Nanobody design against a nucleotidyltransferase domain from Coriobacteriia

Target sequence: MNHLRLIDILDSNLELFSQFDHVYLFGSALSASGLSAGSDIDLLLLYSKYSDQLVSGCEQISQKLGNETGRVVDLTVLGIDEERHVGFLDRISPHYRKIK

Starting nanobody, numbered sequentially along the chain: QVQLVESGGGLVQAGDSLRLSCAASGRLFPFDRIGWFRQALGKEREFVAVIRWSNGNTYYTDSVKGRFTISRDNAKNTVYLQMNSLKPEDTAVYYCARGKSYGRSGYPNELLYIYWGQGTQVTVSS

Folding the sequences together gives this model.
């Protein structure tokens, strides 16, 4: 699967991310050769306020996108302030793409 | 705001057991995971074991399966690594790390662990 098709799948499923303020794709999915065999889809999900609904939201995202892509979906979940403090986006820069 | 403090390291002989502790400050959430990594002198840091906070599910690197057990104590906000049948090749600095992720993949990928302890030395003499 090339990353353009993955972006299209993600854009067609934006409602899955309704509980999250920002969504980023990162990792091997952004390589020029696309996803290799055995590669996971890595997403960073940022929220403004924690609630237990975020956990069920992650299950729905993982299940739906896993079914559509045939890949394991790994979700990194951080609060917006937490991400700003630890610098996760800086750590993975420039190899990420904002989806939401 | 989140701290991880390891303890329980030391010098032991081959075949001995040792239990490491990782005390977490602050609130742990259902999608938190607490893992152990280790780094031997002159080598890259490697994944050892992880436990998911919500359900207690565990995963181990192959070289420690059957010898090491990771567990948690919810009341103490503490994760343990019980290390049995220790070998000289288990000698390393052991680090506790916290990741915030959902899903089963990426357990060995240290990029996904956000907070790290300072480490505790385990030395196994032959």
């Amino acid at each position: 699967m090339n990353h353009l098709r993955l972006i299209d799948i993600l854009d067609s499923n934006l409602e899955l991310f309704s509980q999250f303020d920002h969504v980023y794709l990162f990792g091997s999915a952004l390589s020029a050769s696309g996803l290799s065999a055995g590669s996971d889809i890595d997403l960073l999900l940022l929220y403004s306020k924690y609630s237990d609904q975020l956990v069920s939201g992650c299950e729905q995202i993982s299940q739906k996108l896993g079914n559509e892509t045939g890949r394991v979906v790994d979700l990194t979940v951080l609060g917006i302030d937490e991400e700003r403090h630890v610098g996760f986006l800086d750590r993975i820069s420039p190899h990420y793409r904002k989806i939401k | 705001q989140v701290q991880l403090v390891e303890s329980g390291g030391g010098l032991v002989q081959a075949g001995d057991s040792l239990r490491l502790s990782c005390a977490a400050s602050g609130r742990l959430f259902p999608f938190d995971r607490i893992g152990w990594f280790r780094q031997a002198l002159g080598k890259e840091r490697e994944f050892v074991a992880v436990i998911r906070w919500s359900n207690g599910n565990t995963y181990y690197t192959d070289s420690v399966k059957g010898r090491f057990t990771i567990s948690r104590d919810n009341a103490k906000n503490t994760v343990y690594l019980q290390m049995n049948s220790l070998k000289p090749e288990d000698t390393a600095v052991y680090y506790c790390a916290r990741g915030k992720s959902y899903g089963r993949s990426g357990y060995p990928n240290e990029l996904l662990y956000i907070y790290w302890g300072q480490g505790t030395q385990v030395t196994v003499s032959s």

All structures here are computed rather than measured, so every effect on binding is a prediction.

1. What does F31A+Y102P+L111W do to the starting nanobody? It is predicted to be strongly deleterious, and the start remains the parent sequence. Originally, Phe31 in CDR1 rests against target Tyr50, Val55 and Val77. In CDR3, Tyr102 lies along a target helix and shares a backbone hydrogen bond with target Leu75, while Leu111 meets target Arg91 and Ile92. The variant cannot be placed reliably. Losing two aromatic rings and a backbone NH could explain this, but no replacement is isolated.

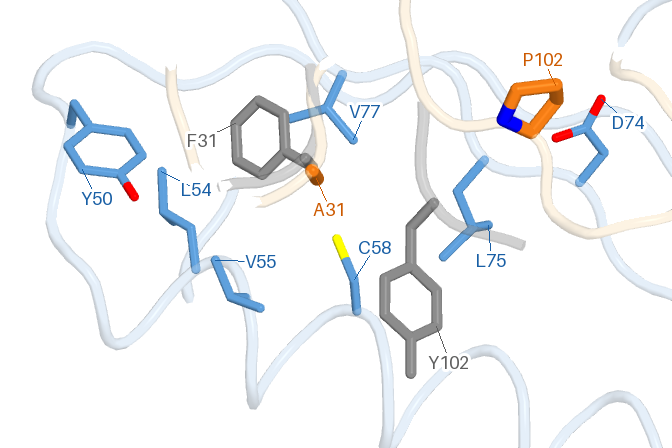
Y102P+F31A laid onto the earlier pose near target Tyr50, Val55 and Leu75, with old side chains gray, new ones orange and target residues blue. Dashes in these pictures mark polar contacts in a single prediction; the description keeps to bonds found in a majority of the models.

2. Does R27Q in CDR1 make a difference? It is predicted to be neutral and is not kept. Binder Arg27 only grazes target Tyr50, and glutamine makes no lasting contact, so there seems to be little to lose in this design.

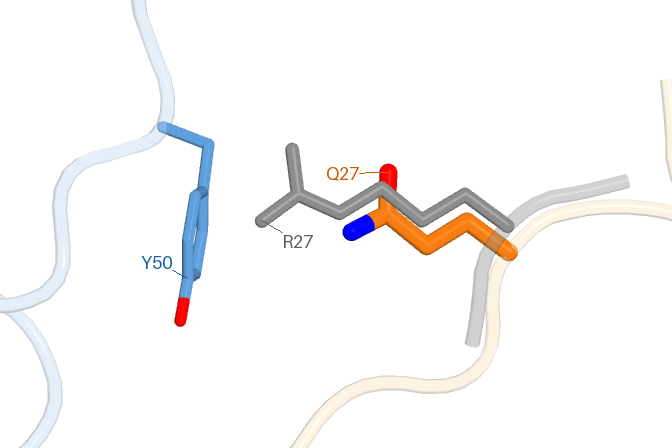
R27Q beside target Tyr50.

3. How does F29Y+S101V+N109R fare? It comes out far ahead in the prediction and becomes the parent sequence. In CDR3, Asn109 has no steady partner, whereas Arg109 forms salt bridges with target Asp42 and Asp74. Binder Tyr29 keeps the contact with target Tyr50, and Val101, like serine, only brushes the target strand around Leu75. Hydrogen bonds also appear from binder Gln1 to target His85 and from the binder's Tyr113 backbone to target Arg91. Charge pairing is a plausible source of the gain, though the replacements are not tested separately.

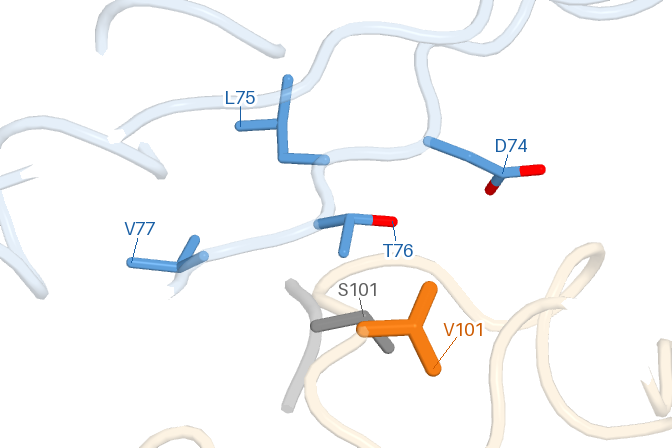
S101V beside target Asp74, Leu75, Thr76 and Val77.

4. What follows from S105G+I114L in CDR3? The pair is expected to help, and both enter the parent sequence. Binder Ser105 hydrogen-bonds to target Asp40 and Asp74 and touches Val72; glycine retains only a bond to Asp74, through its backbone. Binder Leu114 keeps isoleucine's contact with target Phe88 but trades Val86 for Leu78. An easier turn at glycine or a better hydrophobic fit at leucine could be responsible.

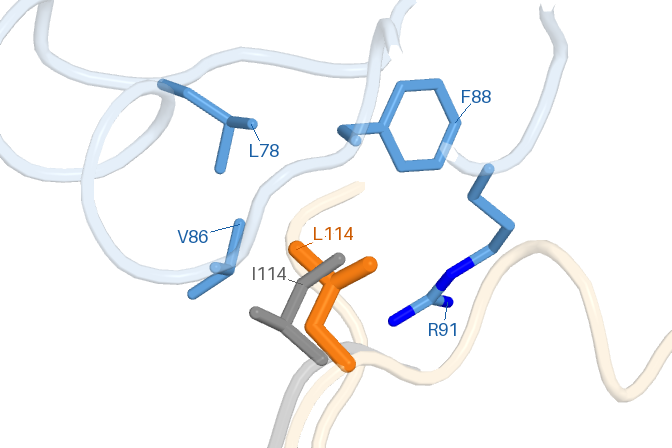
I114L among target Leu78, Val86, Phe88 and Arg91.

5. Where does N55D+K100H+Y102W stand? It scores about level with the parent sequence, which is retained. Binder position 55, in CDR2, has no steady contact either way. In CDR3, His100 keeps the backbone bond to target Val77 but loses lysine's salt bridge to Glu82. Binder Trp102 covers much the same helix surface as tyrosine, gaining target Val55 and losing Ser62. These effects may be small or may cancel.

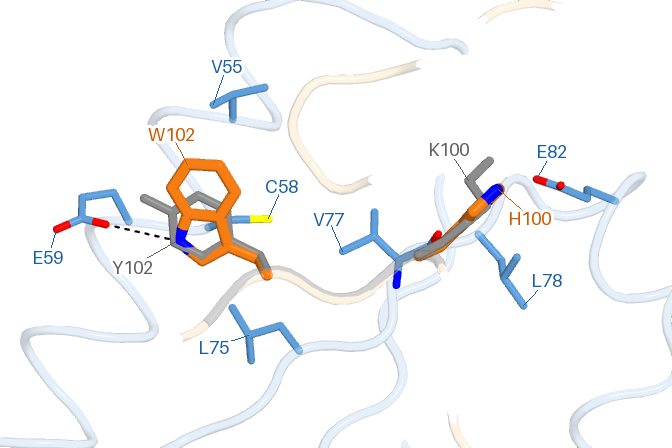
Y102W+K100H with target Val55, Cys58, Val77 and Glu82.

6. What happens with Y29F+V101S+R109N? The variant is much less likely to bind, by the model, and is dropped. It reverses trial 3: binder Asn109 gives up the salt bridges to target Asp42 and Asp74, Ser101 loses the contact that valine now makes with Asp74, and Phe29 still meets target Tyr50. This supports the earlier trio without showing which member matters most.

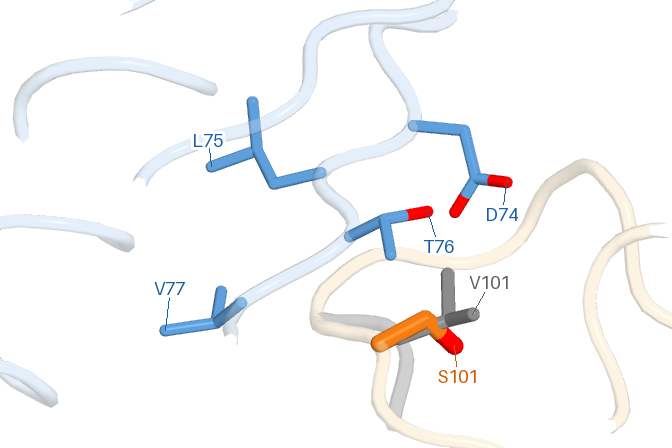
V101S along target Asp74, Leu75, Thr76 and Val77.

7. How does CDR1 respond to P30V+F31Y+R33G? The design scores far below the parent sequence and is not kept. Binder Val30 touches target Val55 as proline does, and Tyr31 keeps the ring's contacts while adding a hydrogen bond to target Tyr47. Binder Gly33 loses arginine's faint contact with target Asp74, and two CDR3 residues, Val101 and Leu111, loosen their packing. Removing proline and adding glycine may make the loop too flexible, although the contacts alone do not explain so large a drop.

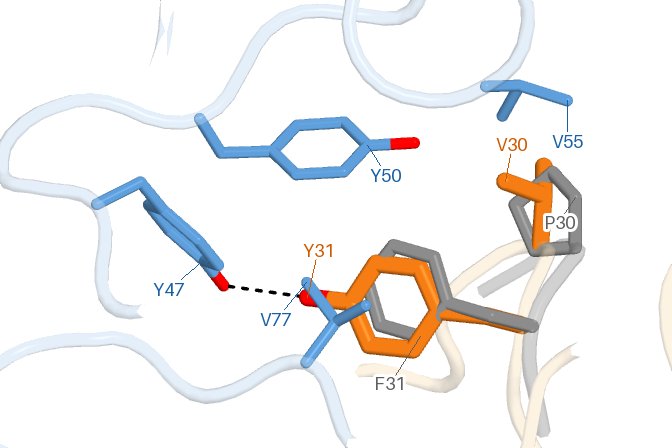
F31Y+P30V near target Tyr47, Tyr50, Val55 and Val77.

8. What is the effect of D32S in CDR1? It is predicted to be beneficial and joins the parent sequence. Neither aspartate nor serine holds a contact with the target, but the neighbours shift. Binder Phe31 moves from target Tyr50 toward the helix residues Leu54 and Val55, and Pro30 takes over from Tyr29 against Tyr50. The benefit therefore looks indirect, perhaps from reseating the loop or from removing a negative charge near an acidic target.

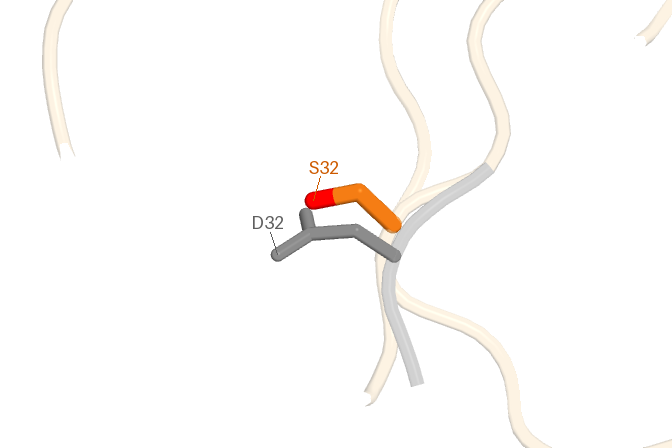
D32S, with no target residue close enough to be drawn.

9. What does L111W do alone? It is expected to hurt, so leucine stays. Binder Leu111 nestles among target Phe26, Arg91 and Ile92. Tryptophan keeps the backbone hydrogen bond to Arg91 but fits closely against only Ile92. The broad, rigid ring apparently matches this surface less well than a branched aliphatic side chain.

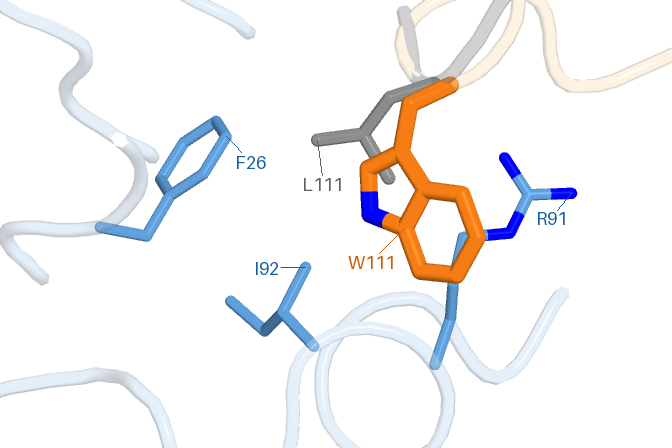
L111W among target Phe26, Arg91 and Ile92.

10. How does R104D+L114M in CDR3 compare with the parent sequence? It comes out behind in the prediction and is set aside. Binder Arg104 leans on target Val72, whereas aspartate loses that contact and sits near target Asp74, where like charges may repel. Binder Met114 reaches the same target residues as leucine, now Leu78, Val86 and Phe88, but neighbouring Tyr113 loses its backbone bond to target Arg91. Either replacement could contribute.

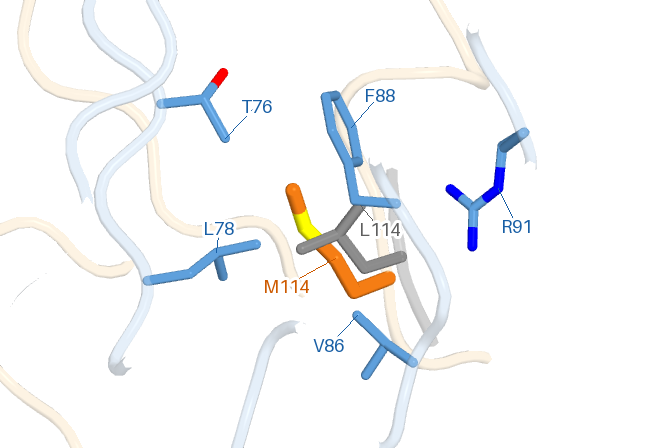
L114M near target Leu78, Val86, Phe88 and Arg91.

11. What comes of F31L+Y102E+Y113E? The set is predicted to be strongly deleterious and is discarded. In the parent sequence, Phe31 and Tyr102 cover the target helix around Cys58, and the Tyr113 backbone bonds to target Arg91. The variant has no dependable bound structure, so its contacts cannot be read. Removing three aromatic rings while adding two negative charges plausibly suits this hydrophobic and acidic site poorly.

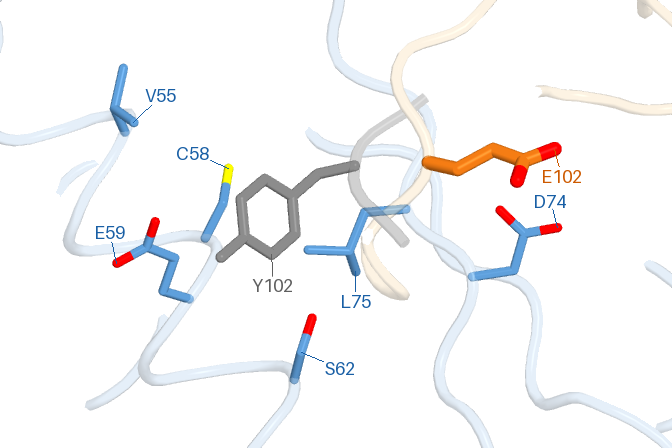
Y102E near target Cys58, Glu59, Ser62 and Leu75.

12. Does Y29F+Y102W+G105S change the outlook? It scores far below the parent sequence, which stays. Binder Phe29 sits more closely against target Tyr50, Trp102 again exchanges target Ser62 for Val55 and bonds to Glu59, and Ser105 hydrogen-bonds to target Asp40 and Asp74. Binder Leu111 loses target Phe26, but the contacts offer no clear explanation for so large a fall. Extra hydrogen bonds do not guarantee a better prediction.

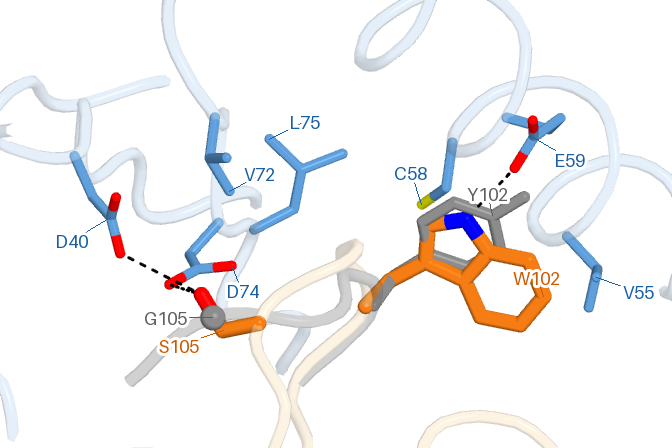
Y102W+G105S with target Asp40, Val55, Glu59 and Asp74.

13. What does the model make of Y29P+G105A+L111V? The combination is expected to hurt greatly and is not carried forward. Binder Pro29 loses tyrosine's light touch on target Tyr50, while Ala105 keeps the backbone bond to target Asp74 and adds contact with Asp40. Binder Val111 no longer reaches target Phe26 or Ile92. Together with trial 9, this suggests that leucine has a suitable size and shape, although proline or alanine may also strain a loop.

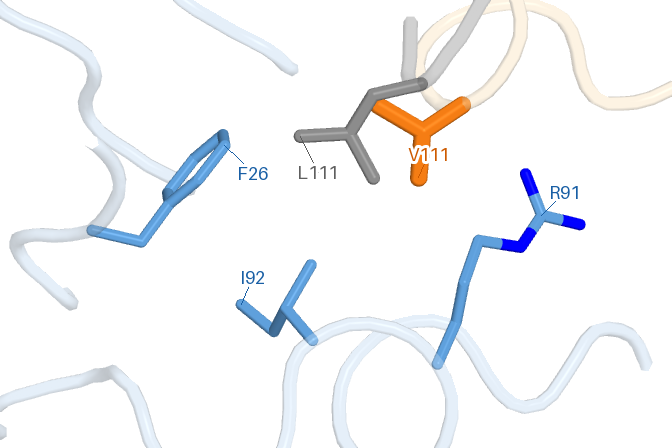
L111V beside target Phe26, Arg91 and Ile92.

14. How does G103L in CDR3 fare? It comes out far behind in the prediction, and glycine stays. Binder Gly103 skims target Val73 and Asp74, while leucine presses a nonpolar side chain against the charged Asp74. Farther away, binder Phe31 slips from target Leu54 and Cys58 toward Tyr50. The loop may need glycine's small size or backbone freedom to lie properly along the target strand.

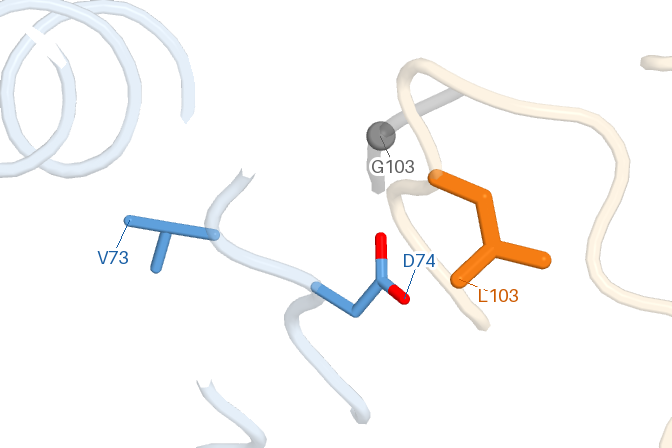
G103L beside target Val73 and Asp74.

15. What does Y102L do by itself? It makes the nanobody much less likely to bind, by the model, so tyrosine is retained. Leucine preserves the backbone bond to target Leu75, but of the ring's contacts with Cys58, Glu59, Ser62 and Leu75, only Cys58 remains. Binder Phe31 and Leu111 also lose some partners. Hydrophobicity alone seems insufficient here; a broad aromatic ring is probably needed to span the target's helix and strand.

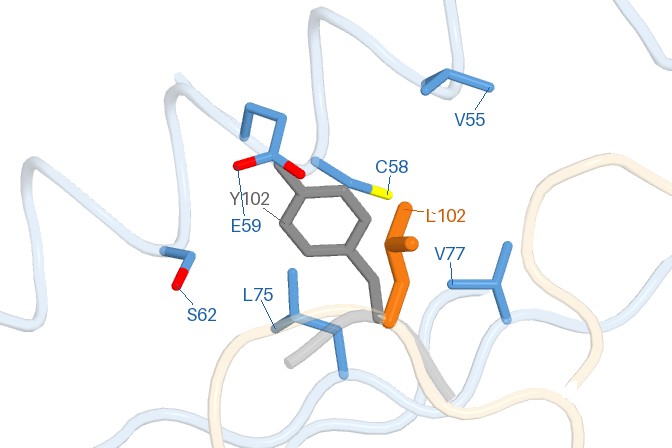
Y102L among target Cys58, Glu59, Ser62 and Leu75.

16. Where does R27S+G103S+G106L land? It scores far below the parent sequence and is dropped. Binder Ser27 loses the contact that arginine now makes with target Tyr50, and Leu106 loses glycine's slight contact with target Asp40 and Asp74. Binder Ser103 gains a hydrogen bond to Asp74, but Val101 and Gly105 both lose their hold on that target residue. As in trial 14, replacing glycine may distort this stretch of CDR3.

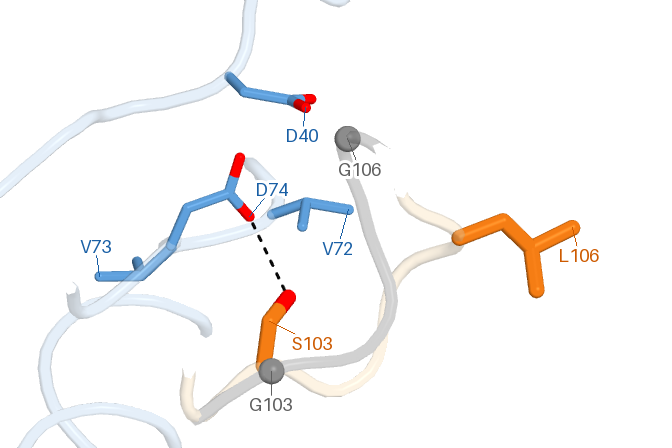
G103S+G106L near target Asp40, Val72, Val73 and Asp74.

17. What results from Y29F+G103Y+L112P? It is predicted to be highly deleterious, leaving the parent sequence unchanged. Beforehand, binder Tyr29 and Gly103 touch the target only lightly, and Leu112 rests on target Phe26. Afterward, the model cannot settle on a bound arrangement. Bulk at position 103 is a reasonable suspect given trial 14, and proline may also disturb the CDR3 backbone.

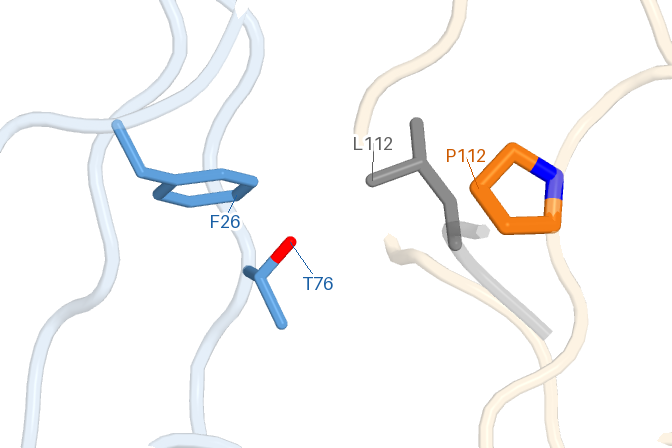
L112P near target Phe26 and Thr76.

The best design overall comes from trial 8 and carries F29Y+D32S+S101V+S105G+N109R+I114L. It comes out far ahead of the start in the prediction, with a confidently modelled interface.

Final sequence: QVQLVESGGGLVQAGDSLRLSCAASGRLYPFSRIGWFRQALGKEREFVAVIRWSNGNTYYTDSVKGRFTISRDNAKNTVYLQMNSLKPEDTAVYYCARGKVYGRGGYPRELLYLYWGQGTQVTVSS

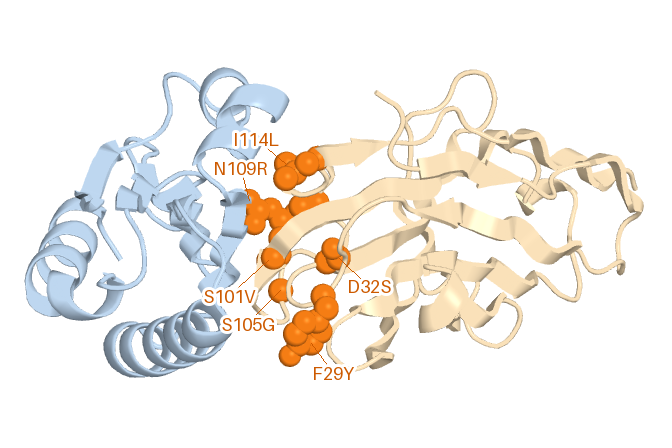
The final complex, with the target pale blue, the binder pale orange and side chains that differ from the start as orange spheres.

The predictions favor a binder whose CDR3 pairs with the target strand, through backbone bonds from Lys100 to target Val77 and from Tyr102 to target Leu75. Aromatic rings at binder positions 31 and 102 cover the adjoining helix. Leucines at 111, 112 and 114 suit the hydrophobic surface formed by target Phe26, Leu78, Val86, Phe88 and Ile92.

The favored polar side chains complement the target's acids. Binder Lys100 and Tyr115 engage target Glu82, and Arg109 pairs with target Asp42, although its predicted benefit is seen only alongside Tyr29 and Val101. Serine is preferred to aspartate at binder position 32, even without direct contact. Glycine is favored at 103 and, less certainly, at 105 and 106.

The clearest things for a binder to avoid, by the model, are bulk at 103, loss of the aromatic ring at 102 and tryptophan at 111. Combined replacements also argue against new acidic residues in CDR3 and new prolines in the contacting loops.